How do you grip a surface that is greasy in the middle and charged at the edges? This site on a eukaryotic acetyltransferase spreads aromatic and aliphatic side chains across several helices, with a basic patch at one end and an acidic loop at the other. Our starting binder, 78 residues long, lays two helices against it.

Target sequence: MTASHSSAGRYILTSVALFTAIAPFVADFNTTHIYNPSWPAHAKFHNGQTMSMGVFLGLSTLYYTWRTPATPDTLFTATMLATAYYITLLSSWFYPGAKPGPEDSPDDFSQLWPSLGIFALSAGAHVLERKRIRGMKTE

Starting binder: HDDDDDDDDDDEKAFFKFLFHLAKAAMKKVVDRNNKRGGDGDSDIFLKIAQLFLSFFKFAIDELVKDDDEEERRRERR

The predicted pose of the binder on its target:
Amino acid sequence: MTASHSSAGRYILTSVALFTAIAPFVADFNTTHIYNPSWPAHAKFHNGQTMSMGVFLGLSTLYYTWRTPATPDTLFTATMLATAYYITLLSSWFYPGAKPGPEDSPDDFSQLWPSLGIFALSAGAHVLERKRIRGMKTE
Amino acid sequence: HDDDDDDDDDDEKAFFKFLFHLAKAAMKKVVDRNNKRGGDGDSDIFLKIAQLFLSFFKFAIDELVKDDDEEERRRERR
Repeated sequence: MTASHSSAGRYILTSVALFTAIAPFVADFNTTHIYNPSWPAHAKFHNGQTMSMGVFLGLSTLYYTWRTPATPDTLFTATMLATAYYITLLSSWFYPGAKPGPEDSPDDFSQLWPSLGIFALSAGAHVLERKRIRGMKTE
Repeated sequence: HDDDDDDDDDDEKAFFKFLFHLAKAAMKKVVDRNNKRGGDGDSDIFLKIAQLFLSFFKFAIDELVKDDDEEERRRERR
């Protein structure tokens, strides 16, 4: 990259935030989850909580990613918020009786590779943005 | 580590180390599941993708530690 326009970290975090706000609805707001007639009503209630948490975390990530002045604290807050959905997702399989996959393939943990991708992207974005913030202090 | 010499950097390092341990625990659970099935765990393309992302995640953590060491050297010059 010949021009040092150090927005790359913020654009990556923005992409993570948008994915977190939208992807749970794509995955769950259909007949496999929220409209599944075999699901207990209370499970649907918690599924709604999960989708709404994705929106909350995505919006909060966007807010802190672009908040000015950019500081190490605003960046760390954005990174924590960007990863929180996936931290809690990965923790879910450790609960008794919980299965990561659907009824016809309950042990299929297809969410693992996207979750680790988000961790990798968020960490990379954090490194890039931290360098930008430290560079601003030396101008 | 609860040393107060460099609290801001310690919080970030602790957070990313926690994420790395969580990621490894999740990976182990998938690998153990695949071995239990007696299947071709090594041929699972998604597991290989996950392993690649875990490696990149480790690289990013190491870069964060390296950046902290450089900043500490700058402060020592003042």

All structures and binding effects here are computed, not measured. Each mutant is compared with the parent sequence, the best design so far. Substitutions are always in the binder, and the residues they contact belong to the target.

What happens on changing glutamate 12 to glutamine and phenylalanine 57 to arginine? Predicted affinity is far lower, with no reliable pose. Glu12 normally hydrogen-bonds to His126 and pairs with Arg130, while Phe57 rests on Phe119, Ala120 and Ala123. Removing a salt bridge and putting charge on a nonpolar patch could each hurt.

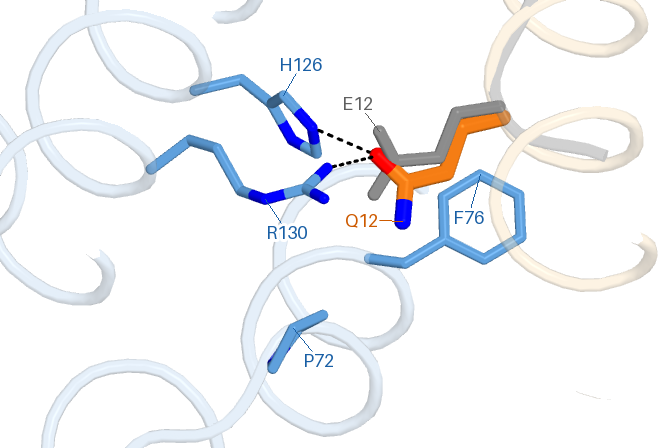
Glutamate 12 to glutamine near Phe76, His126 and Arg130, with the old side chain gray, the new one orange and target residues blue. Here and below, any dashes link polar atoms that lie close in one sampled model; a bond that most other predictions lack is treated as absent in the text.

How about phenylalanine 15 to lysine with aspartate 67 to serine? The pair is predicted to be very damaging, and the binder's placement becomes uncertain. Lysine seems ill suited to Phe15's greasy neighbors, Phe76, Met80 and Ile87, and serine cannot reproduce Asp67's salt bridge to Arg134.

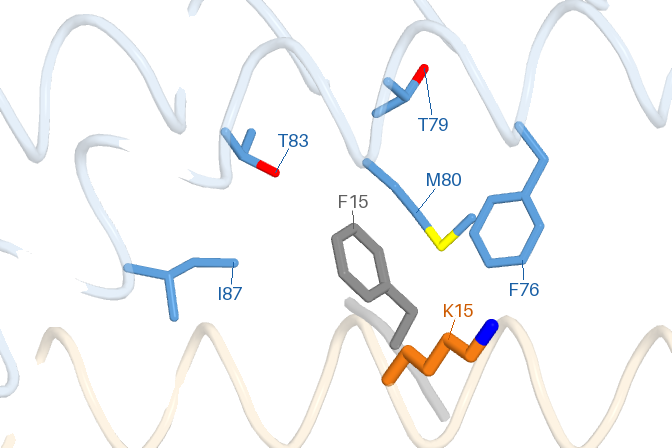
Phenylalanine 15 to lysine, overlaid on the earlier pose, near Phe76, Met80 and Ile87.

What do valine 30 to isoleucine and leucine 64 to isoleucine do? They are predicted to weaken binding greatly. Residue 30 keeps Leu112 but loses Phe109, and the binder's Ala50 and Phe57 each lose a contact. Residue 64 adds Val127 and a backbone hydrogen bond with Arg130, apparently too little to compensate.

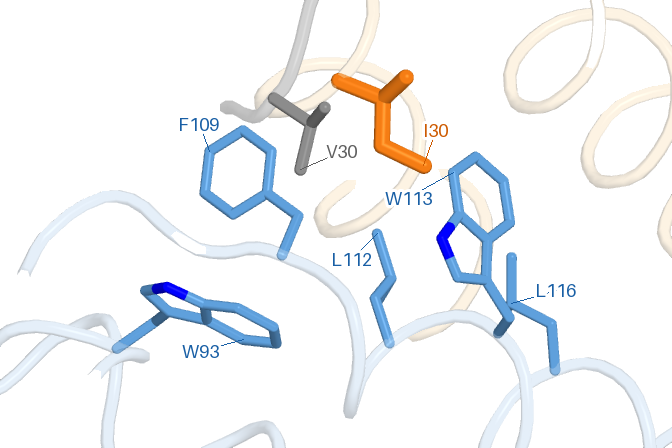
Valine 30 to isoleucine near Phe109 and Leu112.

And glutamate 12 to aspartate with aspartate 67 to methionine? These are predicted to be tolerated, but the parent stays. The shorter acid still reaches His126 and Arg130. Met67 trades the bonds to Arg134 for packing on Arg130 and Lys131, suggesting that charge is optional there.

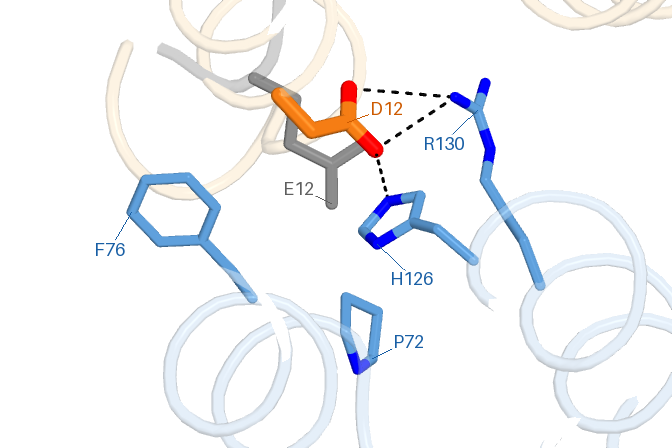
Glutamate 12 to aspartate near Phe76, His126 and Arg130.

What follows from leucine 19 to phenylalanine and arginine 33 to methionine? A large predicted loss, without a trustworthy pose. Leu19 fits among Thr83, Ile87 and Phe119, where a ring may be too bulky. Methionine also gives up Arg33's salt bridge to Asp107.

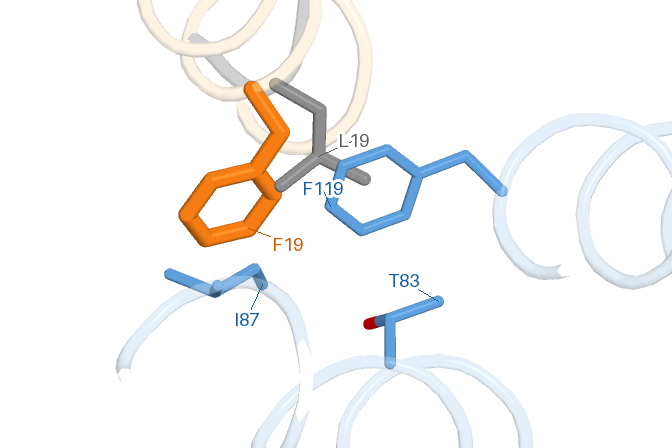
Leucine 19 to phenylalanine near Thr83, Ile87 and Phe119.

Suppose we change leucine 22 to valine and alanine 26 to glycine? Predicted affinity drops sharply. Val22 retains Leu90 but no longer reaches Ile87, while Gly26 leaves Leu90 and only grazes Phe109 and Leu112. Smaller side chains probably leave gaps, and glycine may loosen the helix.

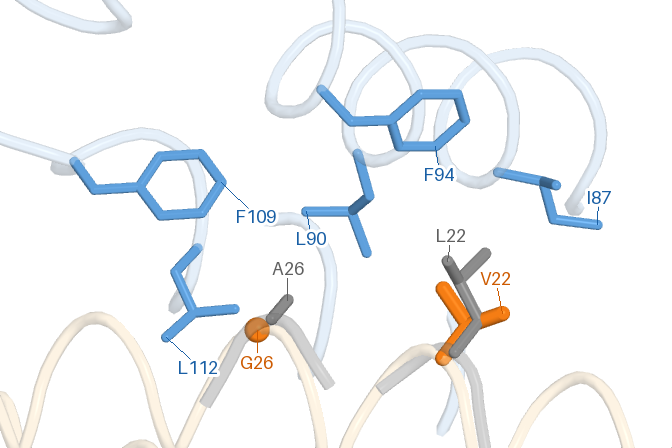
Leucine 22 to valine and alanine 26 to glycine near Ile87, Leu90, Phe109 and Leu112.

How do lysine 29 to phenylalanine and alanine 50 to isoleucine fare? They are predicted to weaken binding severely, and no dependable pose emerges. Lys29 lies along Trp93 and Phe94, and Ala50 against Leu112 and Trp113. Either bulkier replacement might push the helices off the surface.

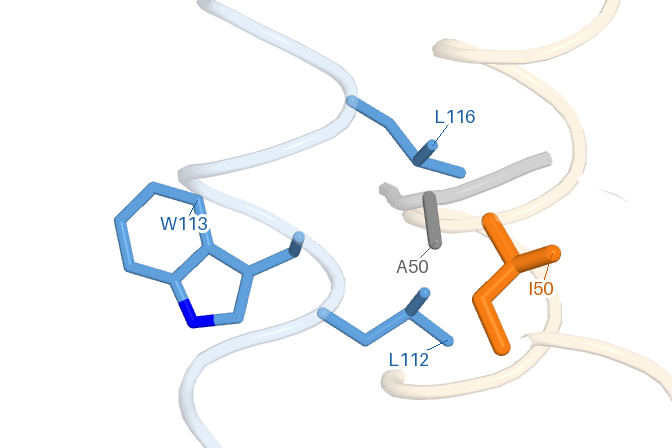
Alanine 50 to isoleucine, overlaid on the earlier pose, near Leu112 and Trp113.

What about alanine 26 to valine with phenylalanine 46 to methionine? Predicted affinity hardly moves, so neither is kept. Val26 adds Phe94 and Phe109 to its Leu90 contact, and Met46 stays on Trp113. The binder's Lys29 loses Phe94, however, so gains and losses may cancel.

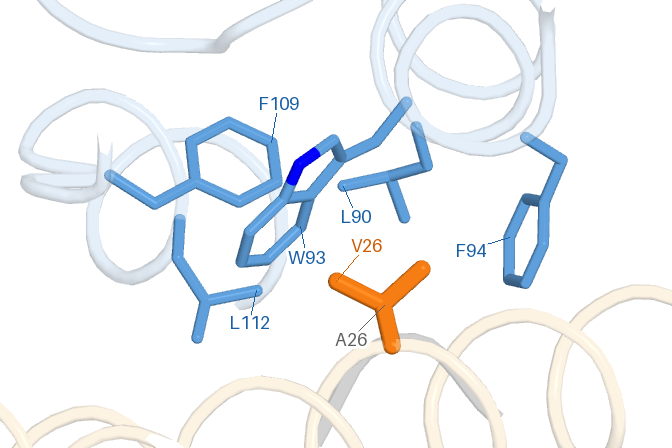
Alanine 26 to valine near Leu90, Phe94 and Phe109.

What comes of lysine 29 to tyrosine and phenylalanine 53 to isoleucine? The combination is predicted to be highly damaging, leaving the pose unresolved. Branched isoleucine may fit poorly where Phe53 covers Trp113, Leu116 and Gly117. This mutant also repeats an aromatic ring at 29, making that a suspect too.

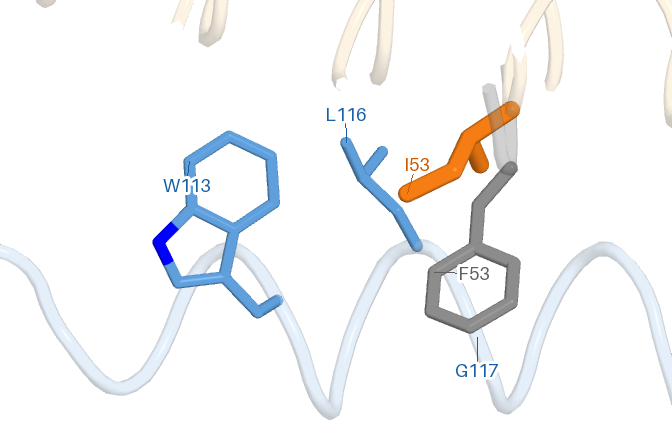
Phenylalanine 53 to isoleucine near Trp113, Leu116 and Gly117.

How does valine 30 to isoleucine do alongside arginine 37 to threonine? Predicted affinity is much lower. Ile30 again loses Phe109, while Thr37 gives up only a faint contact with Asp107. The repetition suggests a tight fit at 30, although isoleucine is never tested alone.

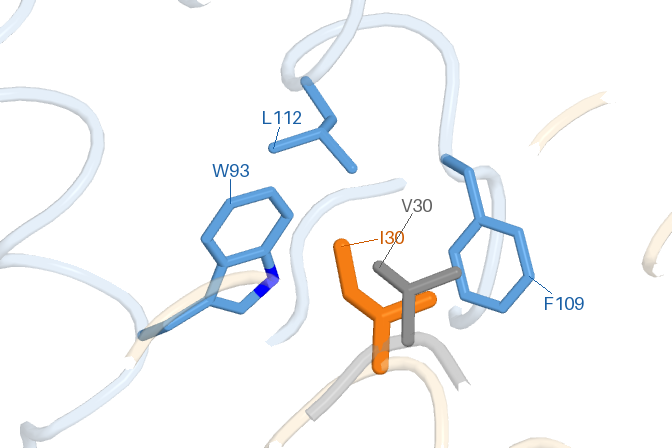
Valine 30 to isoleucine near Trp93, Phe109 and Leu112.

What if we change arginine 33 to glutamine and aspartate 68 to glutamate? Both together are predicted to be tolerated, and the parent stands. Gln33 still touches Trp93 and Asp107, shedding a salt bridge but also a likely repulsion from Lys99. Glu68 keeps Arg130, while the binder's Glu71 picks up the pairing with Arg134.

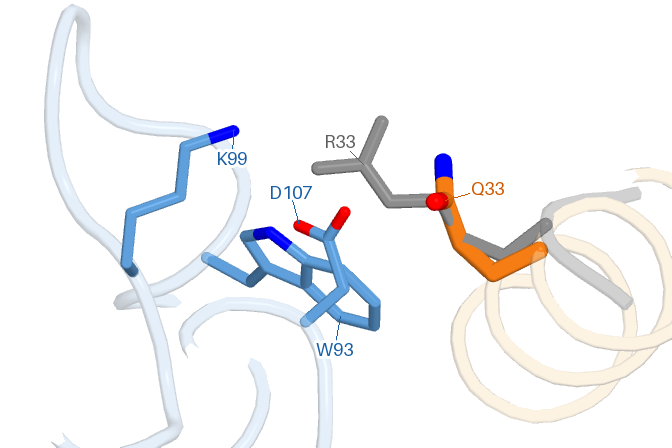
Arginine 33 to glutamine near Trp93, Lys99 and Asp107.

And serine 43 to asparagine with phenylalanine 53 to asparagine? This is a predicted gain, and the mutant becomes the parent. Asn53 remains against Leu116 and Gly117 and hydrogen-bonds to the backbone of Trp113. Glycine's missing side chain may leave that stretch of backbone accessible to an amide. Residue 43 makes no lasting contact before or after, so 53 is the likelier contributor.

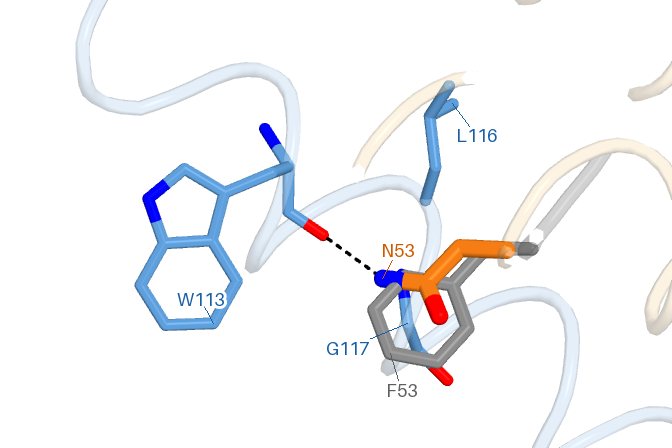
Phenylalanine 53 to asparagine near Trp113, Leu116 and Gly117.

What does alanine 26 to valine do with isoleucine 49 to lysine? The pair is predicted to strengthen binding and is carried forward. Val26 extends from Leu90 to Trp93, Phe94 and Leu112, plausibly filling a hollow. Lys49 stays on Trp113, where its hydrocarbon stem can pack with the charge exposed. Val26 appeared earlier without a net benefit, so its partner or the new parent may matter.

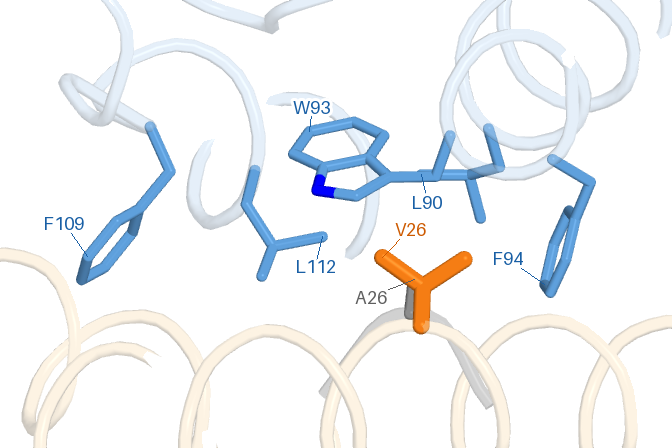
Alanine 26 to valine near Leu90, Trp93, Phe94 and Leu112.

What is the effect of glutamate 12 to tyrosine and leucine 54 to phenylalanine? Predicted affinity is lower. Tyr12 packs on Phe76 and His126 but forfeits the hydrogen bond and the Arg130 salt bridge. Residue 54 only brushes Leu116 either way, making the missing acid the likelier cause.

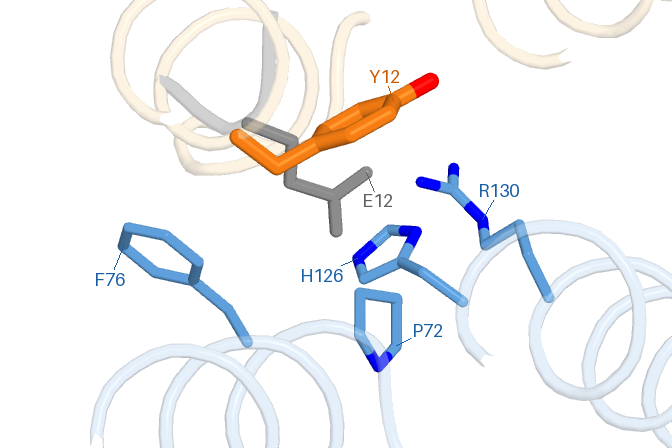
Glutamate 12 to tyrosine near Phe76, His126 and Arg130.

How about phenylalanine 46 to histidine with leucine 64 to tyrosine? They are predicted to be advantageous, giving a new parent. His46 preserves the contacts with Phe109, Ser110 and Trp113, and the binder's nearby Asn43 now hydrogen-bonds to the Asp107 backbone. Tyr64 adds His126 to Val127 and Arg130. Polar rings may suit these edges, though their separate contributions are unknown.

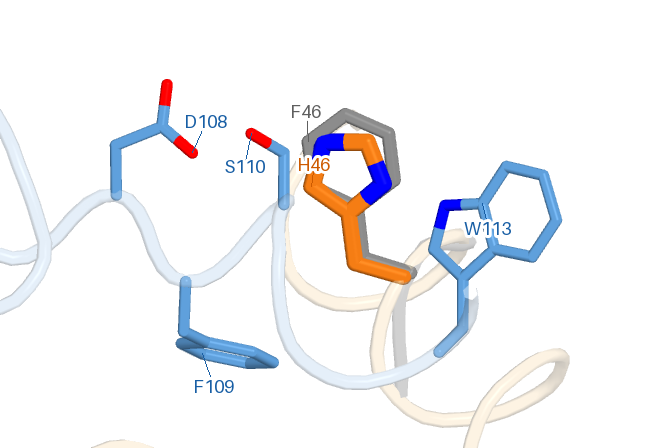
Phenylalanine 46 to histidine near Phe109, Ser110 and Trp113.

What happens with phenylalanine 18 to tyrosine and arginine 74 to alanine? Predicted affinity is essentially unchanged, and the parent is retained. Tyr18 drops a marginal contact with Ile87, and Ala74 removes a positive charge near Arg134. Both positions appear peripheral.

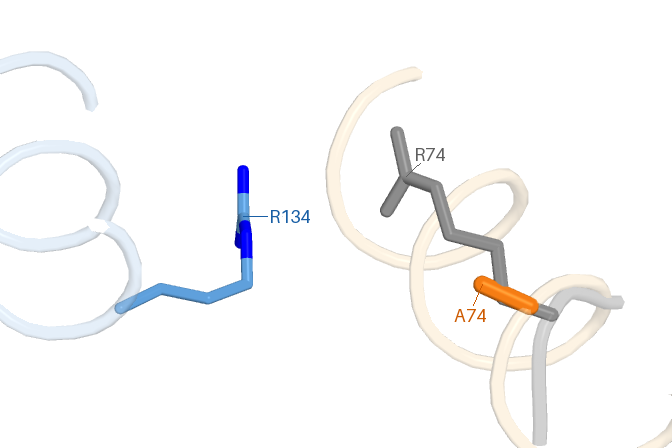
Arginine 74 to alanine near Arg134.

The best design overall carries Val26, Asn43, His46, Lys49, Asn53 and Tyr64. Its predicted affinity is far higher than the start's, and its interface is confidently modelled.

Final binder: HDDDDDDDDDDEKAFFKFLFHLAKAVMKKVVDRNNKRGGDGDNDIHLKKAQLNLSFFKFAIDEYVKDDDEEERRRERR

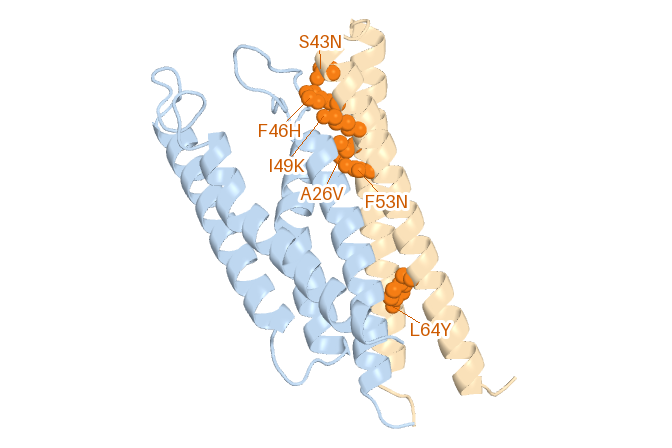
The final complex, with the target pale blue, the binder pale orange and side chains that differ from the start as orange spheres.

What does this target want? With the caution that substitutions came in pairs, the predictions favor a closely fitted nonpolar core: the binder's Phe15, Phe16, Leu19, Leu22 and Phe57 against the target surface around Ile87, Phe119 and Ala123, then valines at 26 and 30 beside the target's Trp93 and Leu112. Around the target's Trp113, they favor a small Ala50, an amide at 53 that reaches the backbone, and His46 and Lys49 alongside. Toward the target's His126 and Arg130, they favor an acid at binder position 12 and tyrosine at 64, while individual salt bridges from 33, 67 and 68 look negotiable.

The predictions argue against charge at 15 or 57, shrinking 22 and 26, aromatic rings at 19 or 29, extra bulk at 30 or 50, and losing the acid at 12.